Designing a minibinder against a Bacteroidota LuxR family regulator

An exposed beta strand poses a mixed chemical problem: its backbone offers hydrogen bonds to a partner strand, while the neighbouring sheet presents greasy and charged side chains close together. That was the site on this target, a LuxR family transcriptional regulator from Bacteroidota, possibly just one domain of it. All structures and outcomes here were computed, and none was measured in an assay.

Target sequence: MDNIHPDDQLYFIQFEQKLAIFFRELSIEKILKYKVQYDFRIKDINGKYKRILHQLTIIEHDEYKNLLRSFGIHTDISHIKKDGKPELSFIGFDGEPSFHNIPVESTLFLPAKELFTKREKEVLKLVVNGFLSSEIAERLFISLHTVNTHRKNILRKSNCSTLPELISKTIKEGWV

Starting binder, 74 residues: RLADPPLYHRFELFDARTGDYNSFTFRTDDIDPGEEFELEFPDGDTVTFIFDEDFSDDFPIIDFFAEFEYKRRR

Co-folded model of the target and the binder:
């Protein structure tokens, strides 16, 4: 992790999260029909950056879709791709569709524990469940002004402009 | 060196149940495209794959055409 180029670290983290989501959402009969590939820069023992292409396929899983055995290939592709952003693809076999250049968020993704204060998490949970600010104030024994301050901070910290956007992103990111 | 060194690939076979892995390093020019070869986990299970090094100009993907012959220990 520490050897990954600073500009590539957020891509790497998001790729691993998207990889986990992709396999979790696949039907079980499709798990063995996909190859994952993505690239990133890593510093070697001489302090020079090299671009590594990582390729991964699953070769065994259980009936609960736990991934048990995998096959990975790491290749130095520095002479082929010198510049450009890291890219993630899921390559399908046996008639399955491929998904190339999966988009990633430009904003740093953090767990809700580190992104929001304890009080902000309490407010966010009630917002997602459809409570009005006045109802939130009553439940948490705080003023309406304080609730509205928390809601403004939550929108700012989540990089959301609207309540529907906040709710959607909260569910997508698993913040609550 | 006047010419670039050949590509080196690190293969990793990982077993999440035991935390064991085997790794292998080989050069692209040690493998003919379309040649099958077999790797073994410590418990005797095997995987067979075909290595294809056909690169594109813009995204040099080593296309992995794998024919997996997987023998499970009972």
């Amino acid at each position: 992790m520490d050897n990954i180029h600073p500009d590539d670290q957020l891509y790497f983290i998001q790729f691993e999260q998207k990889l986990a989501i992709f396999f979790r959402e696949l039907s079980i009969e499709k798990i063995l029909k996909y190859k994952v590939q993505y690239d990133f820069r890593i510093k070697d023992i001489n302090g020079k950056y090299k671009r590594i292409l990582h390729q991964l396929t699953i070769i065994e899983h259980d009936e609960y879709k736990n991934l048990l055995r995998s096959f990975g290939i790491h290749t130095d592709i520095s002479h082929i791709k010198k510049d450009g952003k890291p890219e993630l693809s899921f390559i399908g076999f046996d008639g399955e569709p491929s998904f190339h250049n999966i988009p990633v968020e430009s904003t740093l993704f953090l767990p809700a524990k580190e992104l929001f204060t304890k009080r902000e998490k309490e407010v966010l949970k009630l917002v997602v469940n459809g409570f009005l600010s006045s109802e939130i104030a009553e439940r948490l024994f705080i003023s309406l002004h304080t609730v509205n301050t928390h809601r403004k901070n939550i929108l700012r910290k989540s990089n959301c402009s609207t309540l529907p956007e906040l709710i959607s992103k909260t569910i997508k990111e698993g913040w609550v | 060196r006047l010419a670039d060194p050949p590509l080196y690939h690190r293969f990793e076979l990982f077993d999440a149940r035991t935390g064991d892995y085997n790794s292998f390093t080989f050069r692209t020019d040690d493998i003919d495209p379309g040649e099958e070869f077999e790797l073994e986990f410590p418990d005797g299970d095997t995987v067979t794959f075909i290595f294809d090094e056909d690169f594109s100009d813009d995204f040099p993907i080593i296309d992995f055409f794998a024919e997996f012959e997987y023998k499970r220990r009972r």

The binder's first strand paired with the target's stretch from Ser70 to His74. Each design was built on and compared with the best so far, called the reference. All substitutions were in the binder.

The first design was I61T, at a loop isoleucine that only grazed target Lys35, Gln37, Leu53 and Gln55. It left predicted binding about where it was. Threonine made no lasting contact, so there had probably been little to lose.

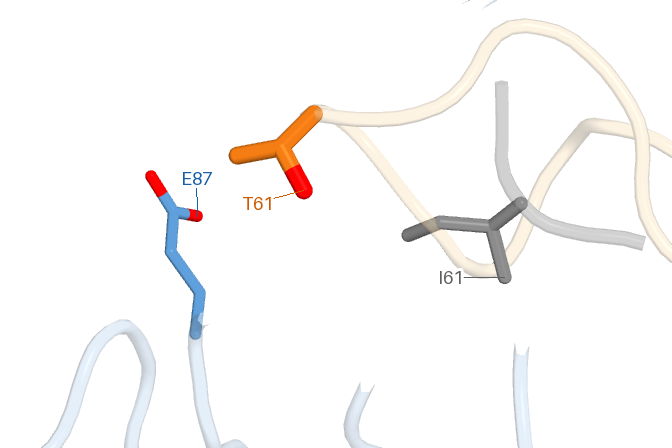
I61T near target Glu87, with the old side chain gray, the new one orange and target residues blue. The close-ups each come from a single predicted structure, whose polar contacts are dashed; the text counts only contacts that most of the models share.

F14H changed a first-strand residue whose backbone paired with target Ser70. Predicted binding weakened. Histidine kept that bond, while contacts shifted elsewhere, including the loss of binder Leu7 against target His79. The local contacts did not explain the drop.

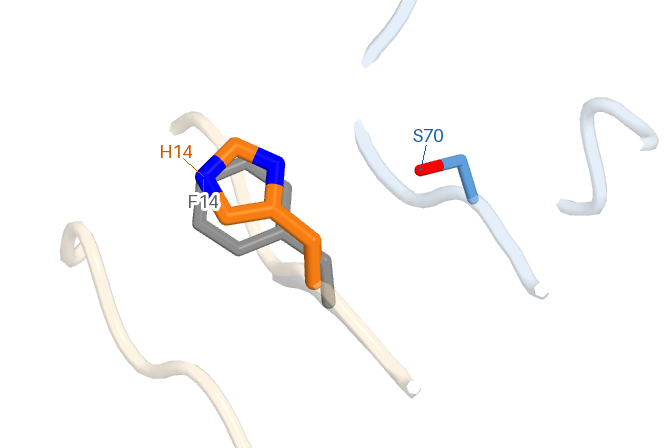
F14H beside target Ser70.

In L13A+R17L, the strand leucine had rested on target Phe71, and the loop arginine had bridged to target Glu60 while lying near Leu68 and Arg69. The result was a predicted affinity loss. Ala13 no longer reached Phe71, and Leu17 kept only the Leu68 contact. Either the lost packing or the lost salt bridge could have been responsible.

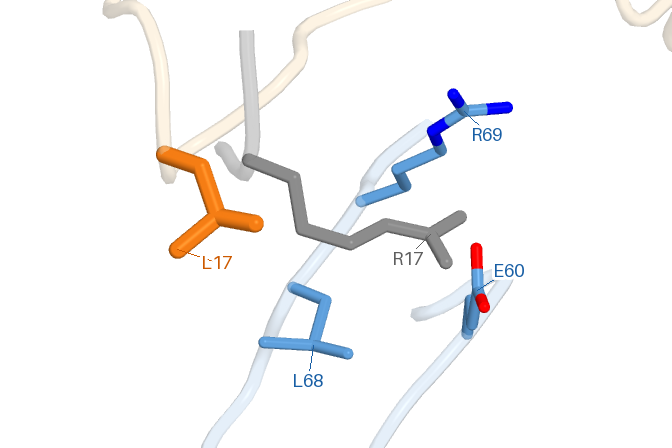
R17L with target Glu60, Leu68 and Arg69.

Consider D43Q+F59R, which replaced a loop aspartate bridged to target Arg69 and a loop phenylalanine with no settled partner. Modelled binding hardly moved. Gln43 lost the bridge, Arg59 brushed target Ile80, and binder Phe51 and Pro60 found target Ile73 and Thr75. The bridge may have been dispensable, or the gains may have offset it.

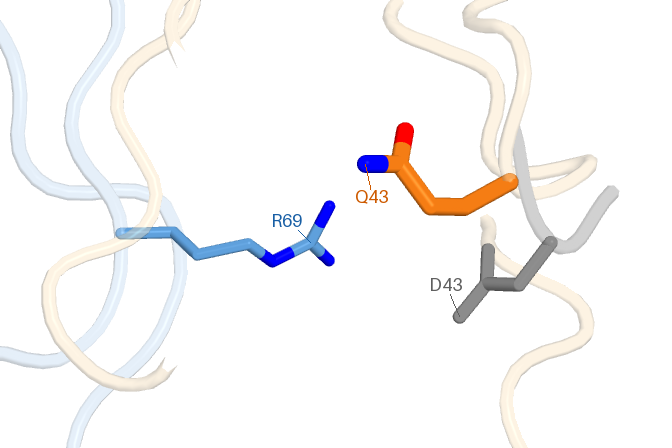
D43Q near target Arg69.

R10Q altered a first-strand arginine paired through its backbone with target His74. It weakened predicted binding. Glutamine made the same bond, so the contacts gave no clear reason.

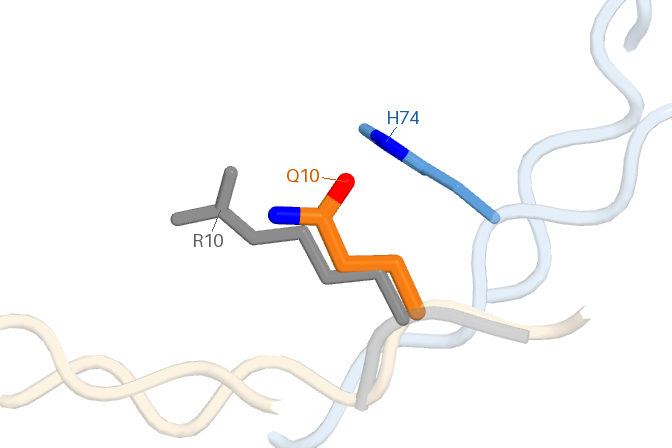
R10Q beside target His74.

H9N replaced a strand histidine that both packed against and hydrogen bonded to target Thr75. Predicted affinity fell. Asparagine bonded to the backbone of target Asp76 instead, and binder Leu7 left target His79. Despite new packing elsewhere, the ring's combination of surface and polarity seemed to suit Thr75 better.

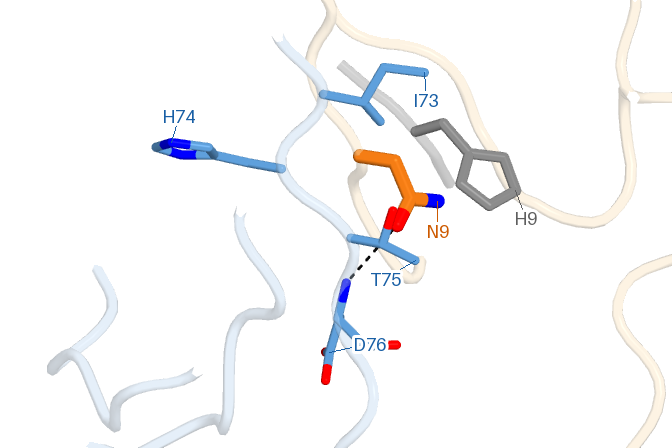
H9N with target Ile73, His74, Thr75 and Asp76.

Consider E12M, at a strand glutamate whose backbone paired with target Gly72. Binding was predicted to stay much the same. Methionine kept the pairing and added packing on target Gly72 and His74, apparently on a surface where extra grease was worth little.

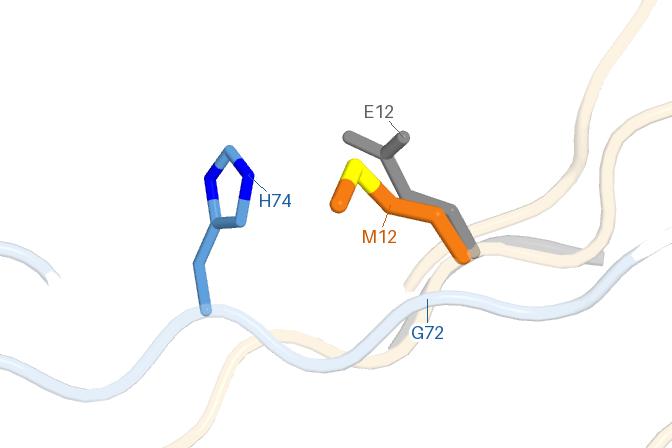
E12M with target Gly72 and His74.

E67P changed a loop glutamate that had no stable target contact. It strengthened predicted binding and became the reference. Proline packed on target Ile59, beside binder Phe41 and Tyr70. Its ring plausibly helped by covering that hydrophobic side chain and by restraining the loop.

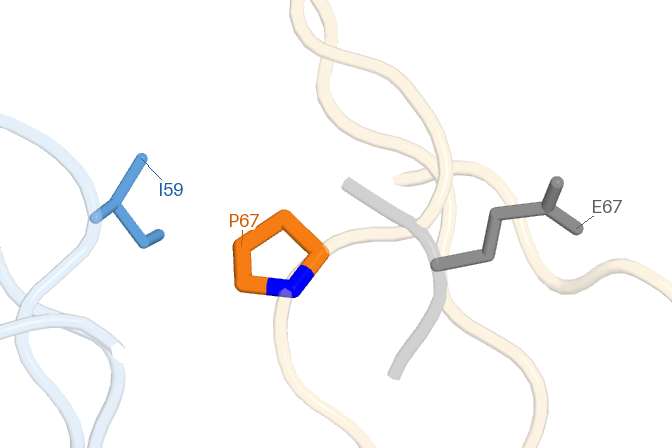
E67P beside target Ile59.

A3M+F41V combined a loop position clear of the target with a third-strand phenylalanine lying across target Ile59 and Arg69. The predicted affinity loss was large. Met3 still touched nothing on the target, and Val41 kept Arg69 but lost Ile59. The shorter reach at 41 was the likelier cause, though it was not tested alone.

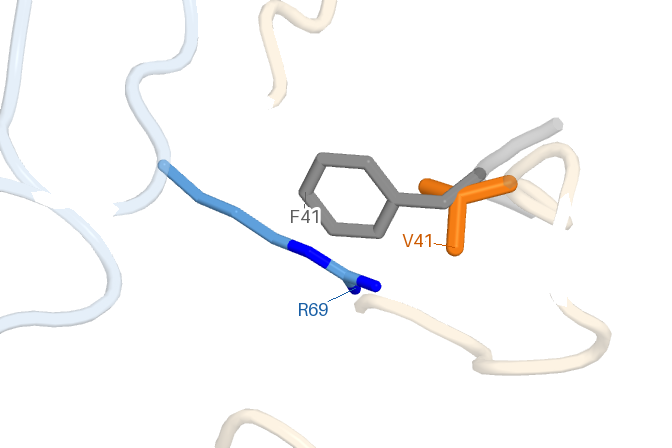
F41V near target Arg69.

Consider L13K+R72E, which replaced the leucine on target Phe71 and a loop arginine bridged to target Glu60. Modelled binding became much worse, and the binder shifted. Lys13 only skimmed target Ser70 and Phe71. Glu72 bridged to target Arg69 but sat near the like-charged Glu60, while binder Phe41 moved from target Ile59 and Arg69 to Phe71. Both the charge reversal and the lost hydrophobic cover were plausible causes.

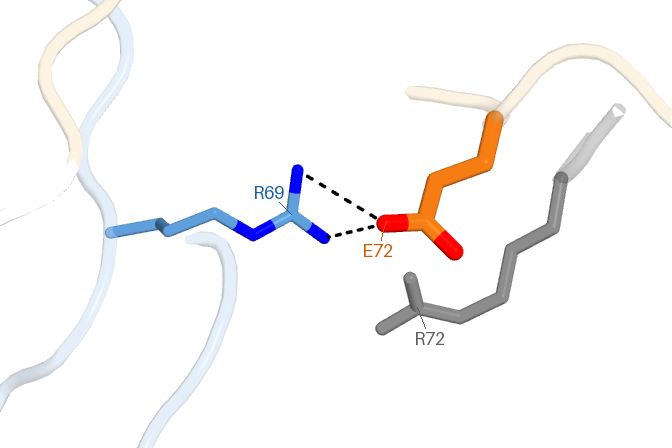
R72E near target Arg69.

L7F+D43E enlarged a loop leucine touching target Thr75 and His79 and lengthened the aspartate bridged to target Arg69. The pair weakened predicted binding. Yet Phe7 added target Ile80, Glu43 kept the bridge, and binder Tyr8 gained backbone pairing with target Asp76. The contacts did not account for this result.

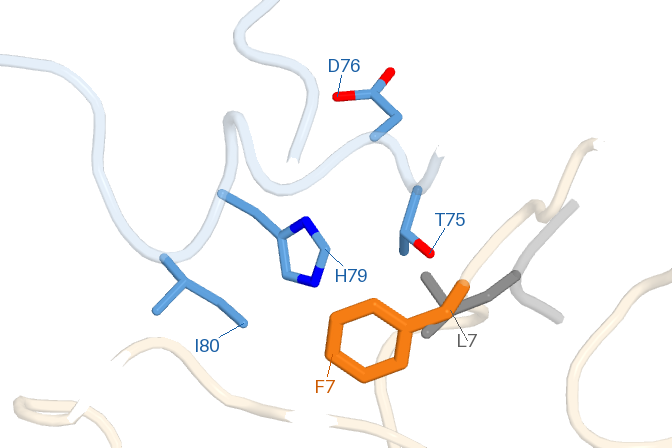
L7F with target Thr75, Asp76, His79 and Ile80.

P67S replaced the loop proline resting on target Ile59. Predicted affinity dropped. Serine held no contact, the binder shifted, and its Phe41 also came off Ile59. This suggested that proline helped to position its neighbours as well as packing directly.

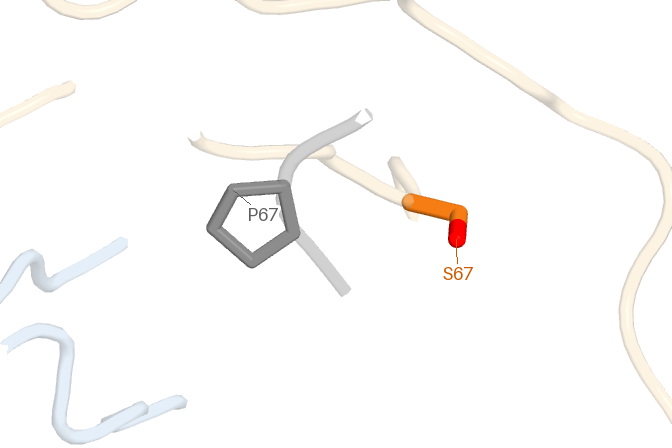
P67S, with no target residue close enough to be drawn.

Consider F41E, at the phenylalanine spanning target Ile59 and Arg69. It was predicted to weaken binding greatly. Glutamate bridged to Arg69, but Ile59 packing disappeared, as did the bridges from binder Asp43 and Asp45. Another acid probably just competed for the same arginine. Both replacements at 41 had now lost Ile59, pointing to a need for a large hydrophobic side chain.

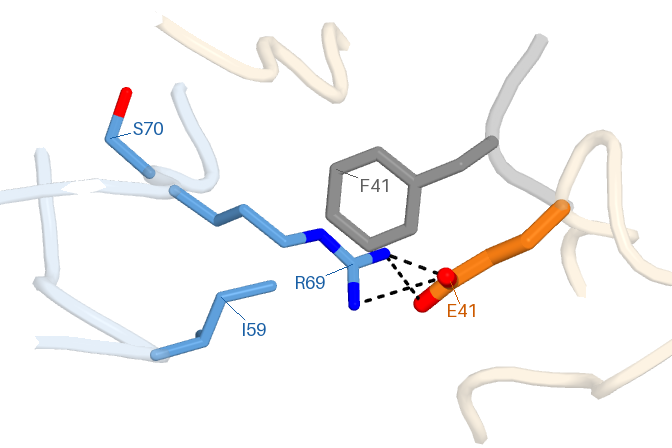
F41E with target Ile59, Arg69 and Ser70.

F11M+P67G changed a strand phenylalanine on target Phe71 and Ile73, along with the proline on target Ile59. Modelled binding weakened. Met11 kept both partners, whereas Gly67 had none. The serine result suggested that losing proline could be enough, leaving methionine's effect unresolved.

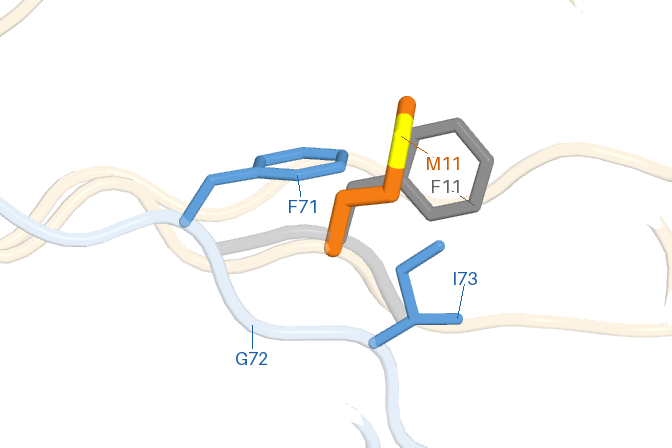
F11M with target Phe71, Gly72 and Ile73.

F64I shrank a loop phenylalanine that lay against target Lys35, Thr57, Phe71 and Ile73. Predicted affinity was about level. Isoleucine merely grazed target Lys35 and Gln55, so the ring's broad contact seemed to contribute less than its extent implied.

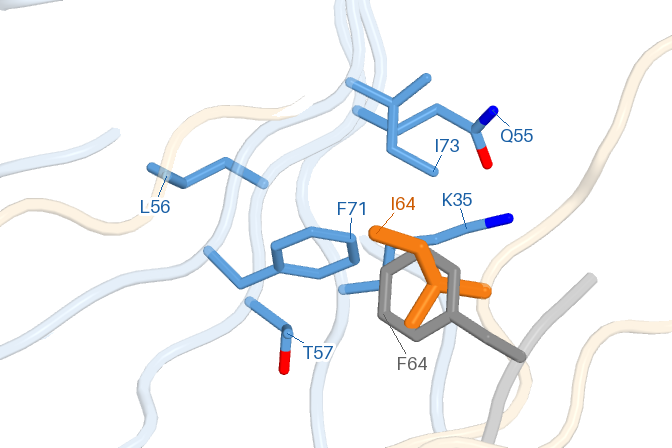
F64I with target Lys35, Gln55, Thr57, Phe71 and Ile73.

Consider F11N+A16L, replacing the phenylalanine on target Phe71 and Ile73 and a loop alanine that packed on and paired with target Leu68. Predicted binding fell sharply. Asn11 lost Ile73. Leu16 kept the backbone bond and spread over target Leu67 to Ser70, while binder Asp15 lost its packing and Tyr70 its hydrogen bond to target Arg69. A polar group on the hydrophobic patch, crowding at 16, or both may have hurt.

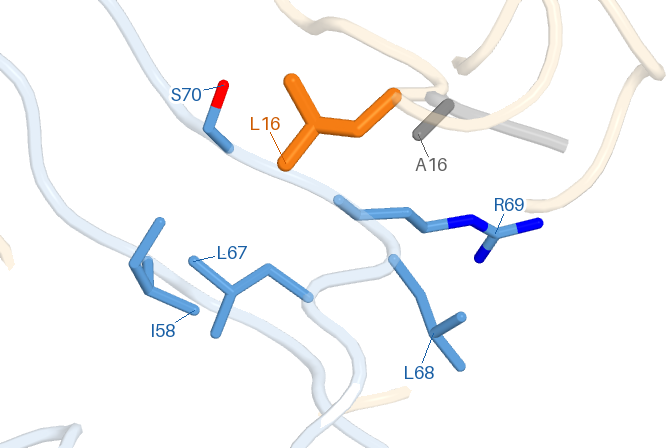
A16L with target Leu67, Leu68, Arg69 and Ser70.

F59S+P60G changed adjacent loop residues that by then rested on target Ile77 and Ile80, respectively. The pair greatly strengthened predicted binding and became the reference. Ser59 made a backbone hydrogen bond to target His79, Gly60 brushed target Thr75, and binder Ile62 settled on target Ile73. A less bulky, more flexible loop may have seated better, but neither substitution could be credited separately.

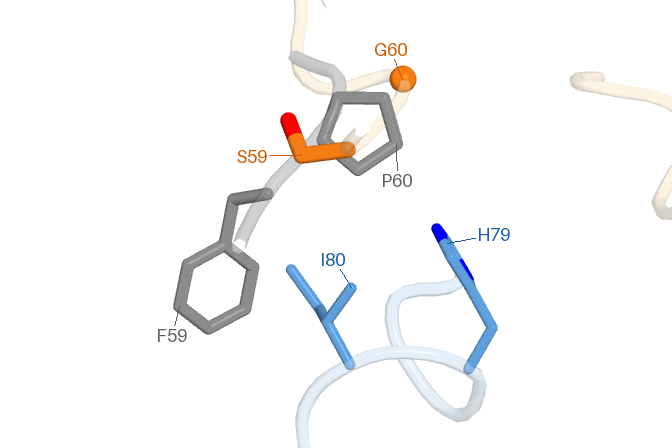
F59S+P60G with target His79 and Ile80.

I50T altered a loop isoleucine with no persistent target contact. Predicted affinity declined. Threonine made no contact either, but binder Leu39, Phe64 and Pro67 lost their respective interactions with target Phe71, Lys35 and Ile59, even as binder Ser59 and Ile61 reached target Ile80. The effect was presumably indirect, perhaps through the binder's own fold.

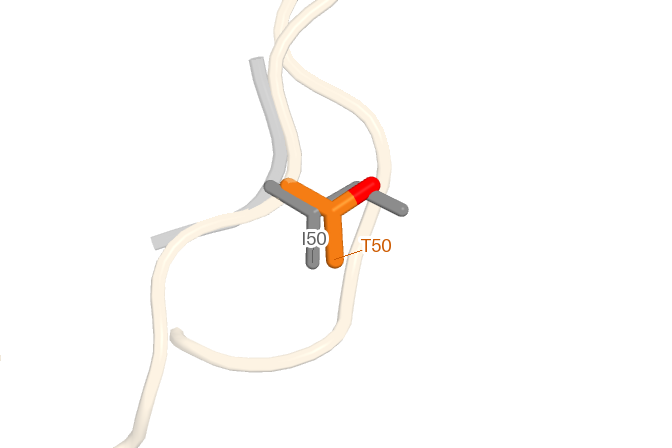
I50T, with no target residue near enough to be drawn.

The best design overall carried F59S+P60G+E67P. It was predicted to bind far better than the start, with a confidently modelled interface.

Final sequence: RLADPPLYHRFELFDARTGDYNSFTFRTDDIDPGEEFELEFPDGDTVTFIFDEDFSDDSGIIDFFAPFEYKRRR

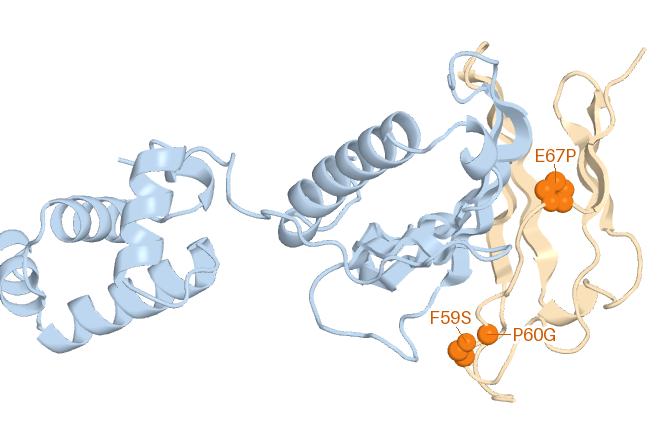
The whole final complex, with the target pale blue, the binder pale orange and the changed side chains as orange spheres.

The predictions favored a binder that paired its backbone with target Leu68, Ser70, Gly72 and His74 and covered the hydrophobic sheet alongside. Target Ile59 was best served by a large nonpolar residue at binder position 41 and proline at 67, and target Thr75 by histidine at 9. Hydrophobic side chains at 11 and 13 over target Phe71 and Ile73, and a small one at 16, also looked preferable, though that evidence came from paired substitutions. The same caution applied to keeping binder Arg72 opposite target Glu60 and to the serine and glycine at 59 and 60.

The computed results argued against shrinking or charging position 41, removing Pro67, or trading hydrophobic cover for another salt bridge to target Arg69, which binder Asp15, Asp43 and Asp45 already engaged. Positions 12, 61 and 64 tolerated the substitutions tried before the loop changed at 59 and 60. Binder Arg10, Phe14 and Ile50 were better left alone, although their side chains had no obvious target partner.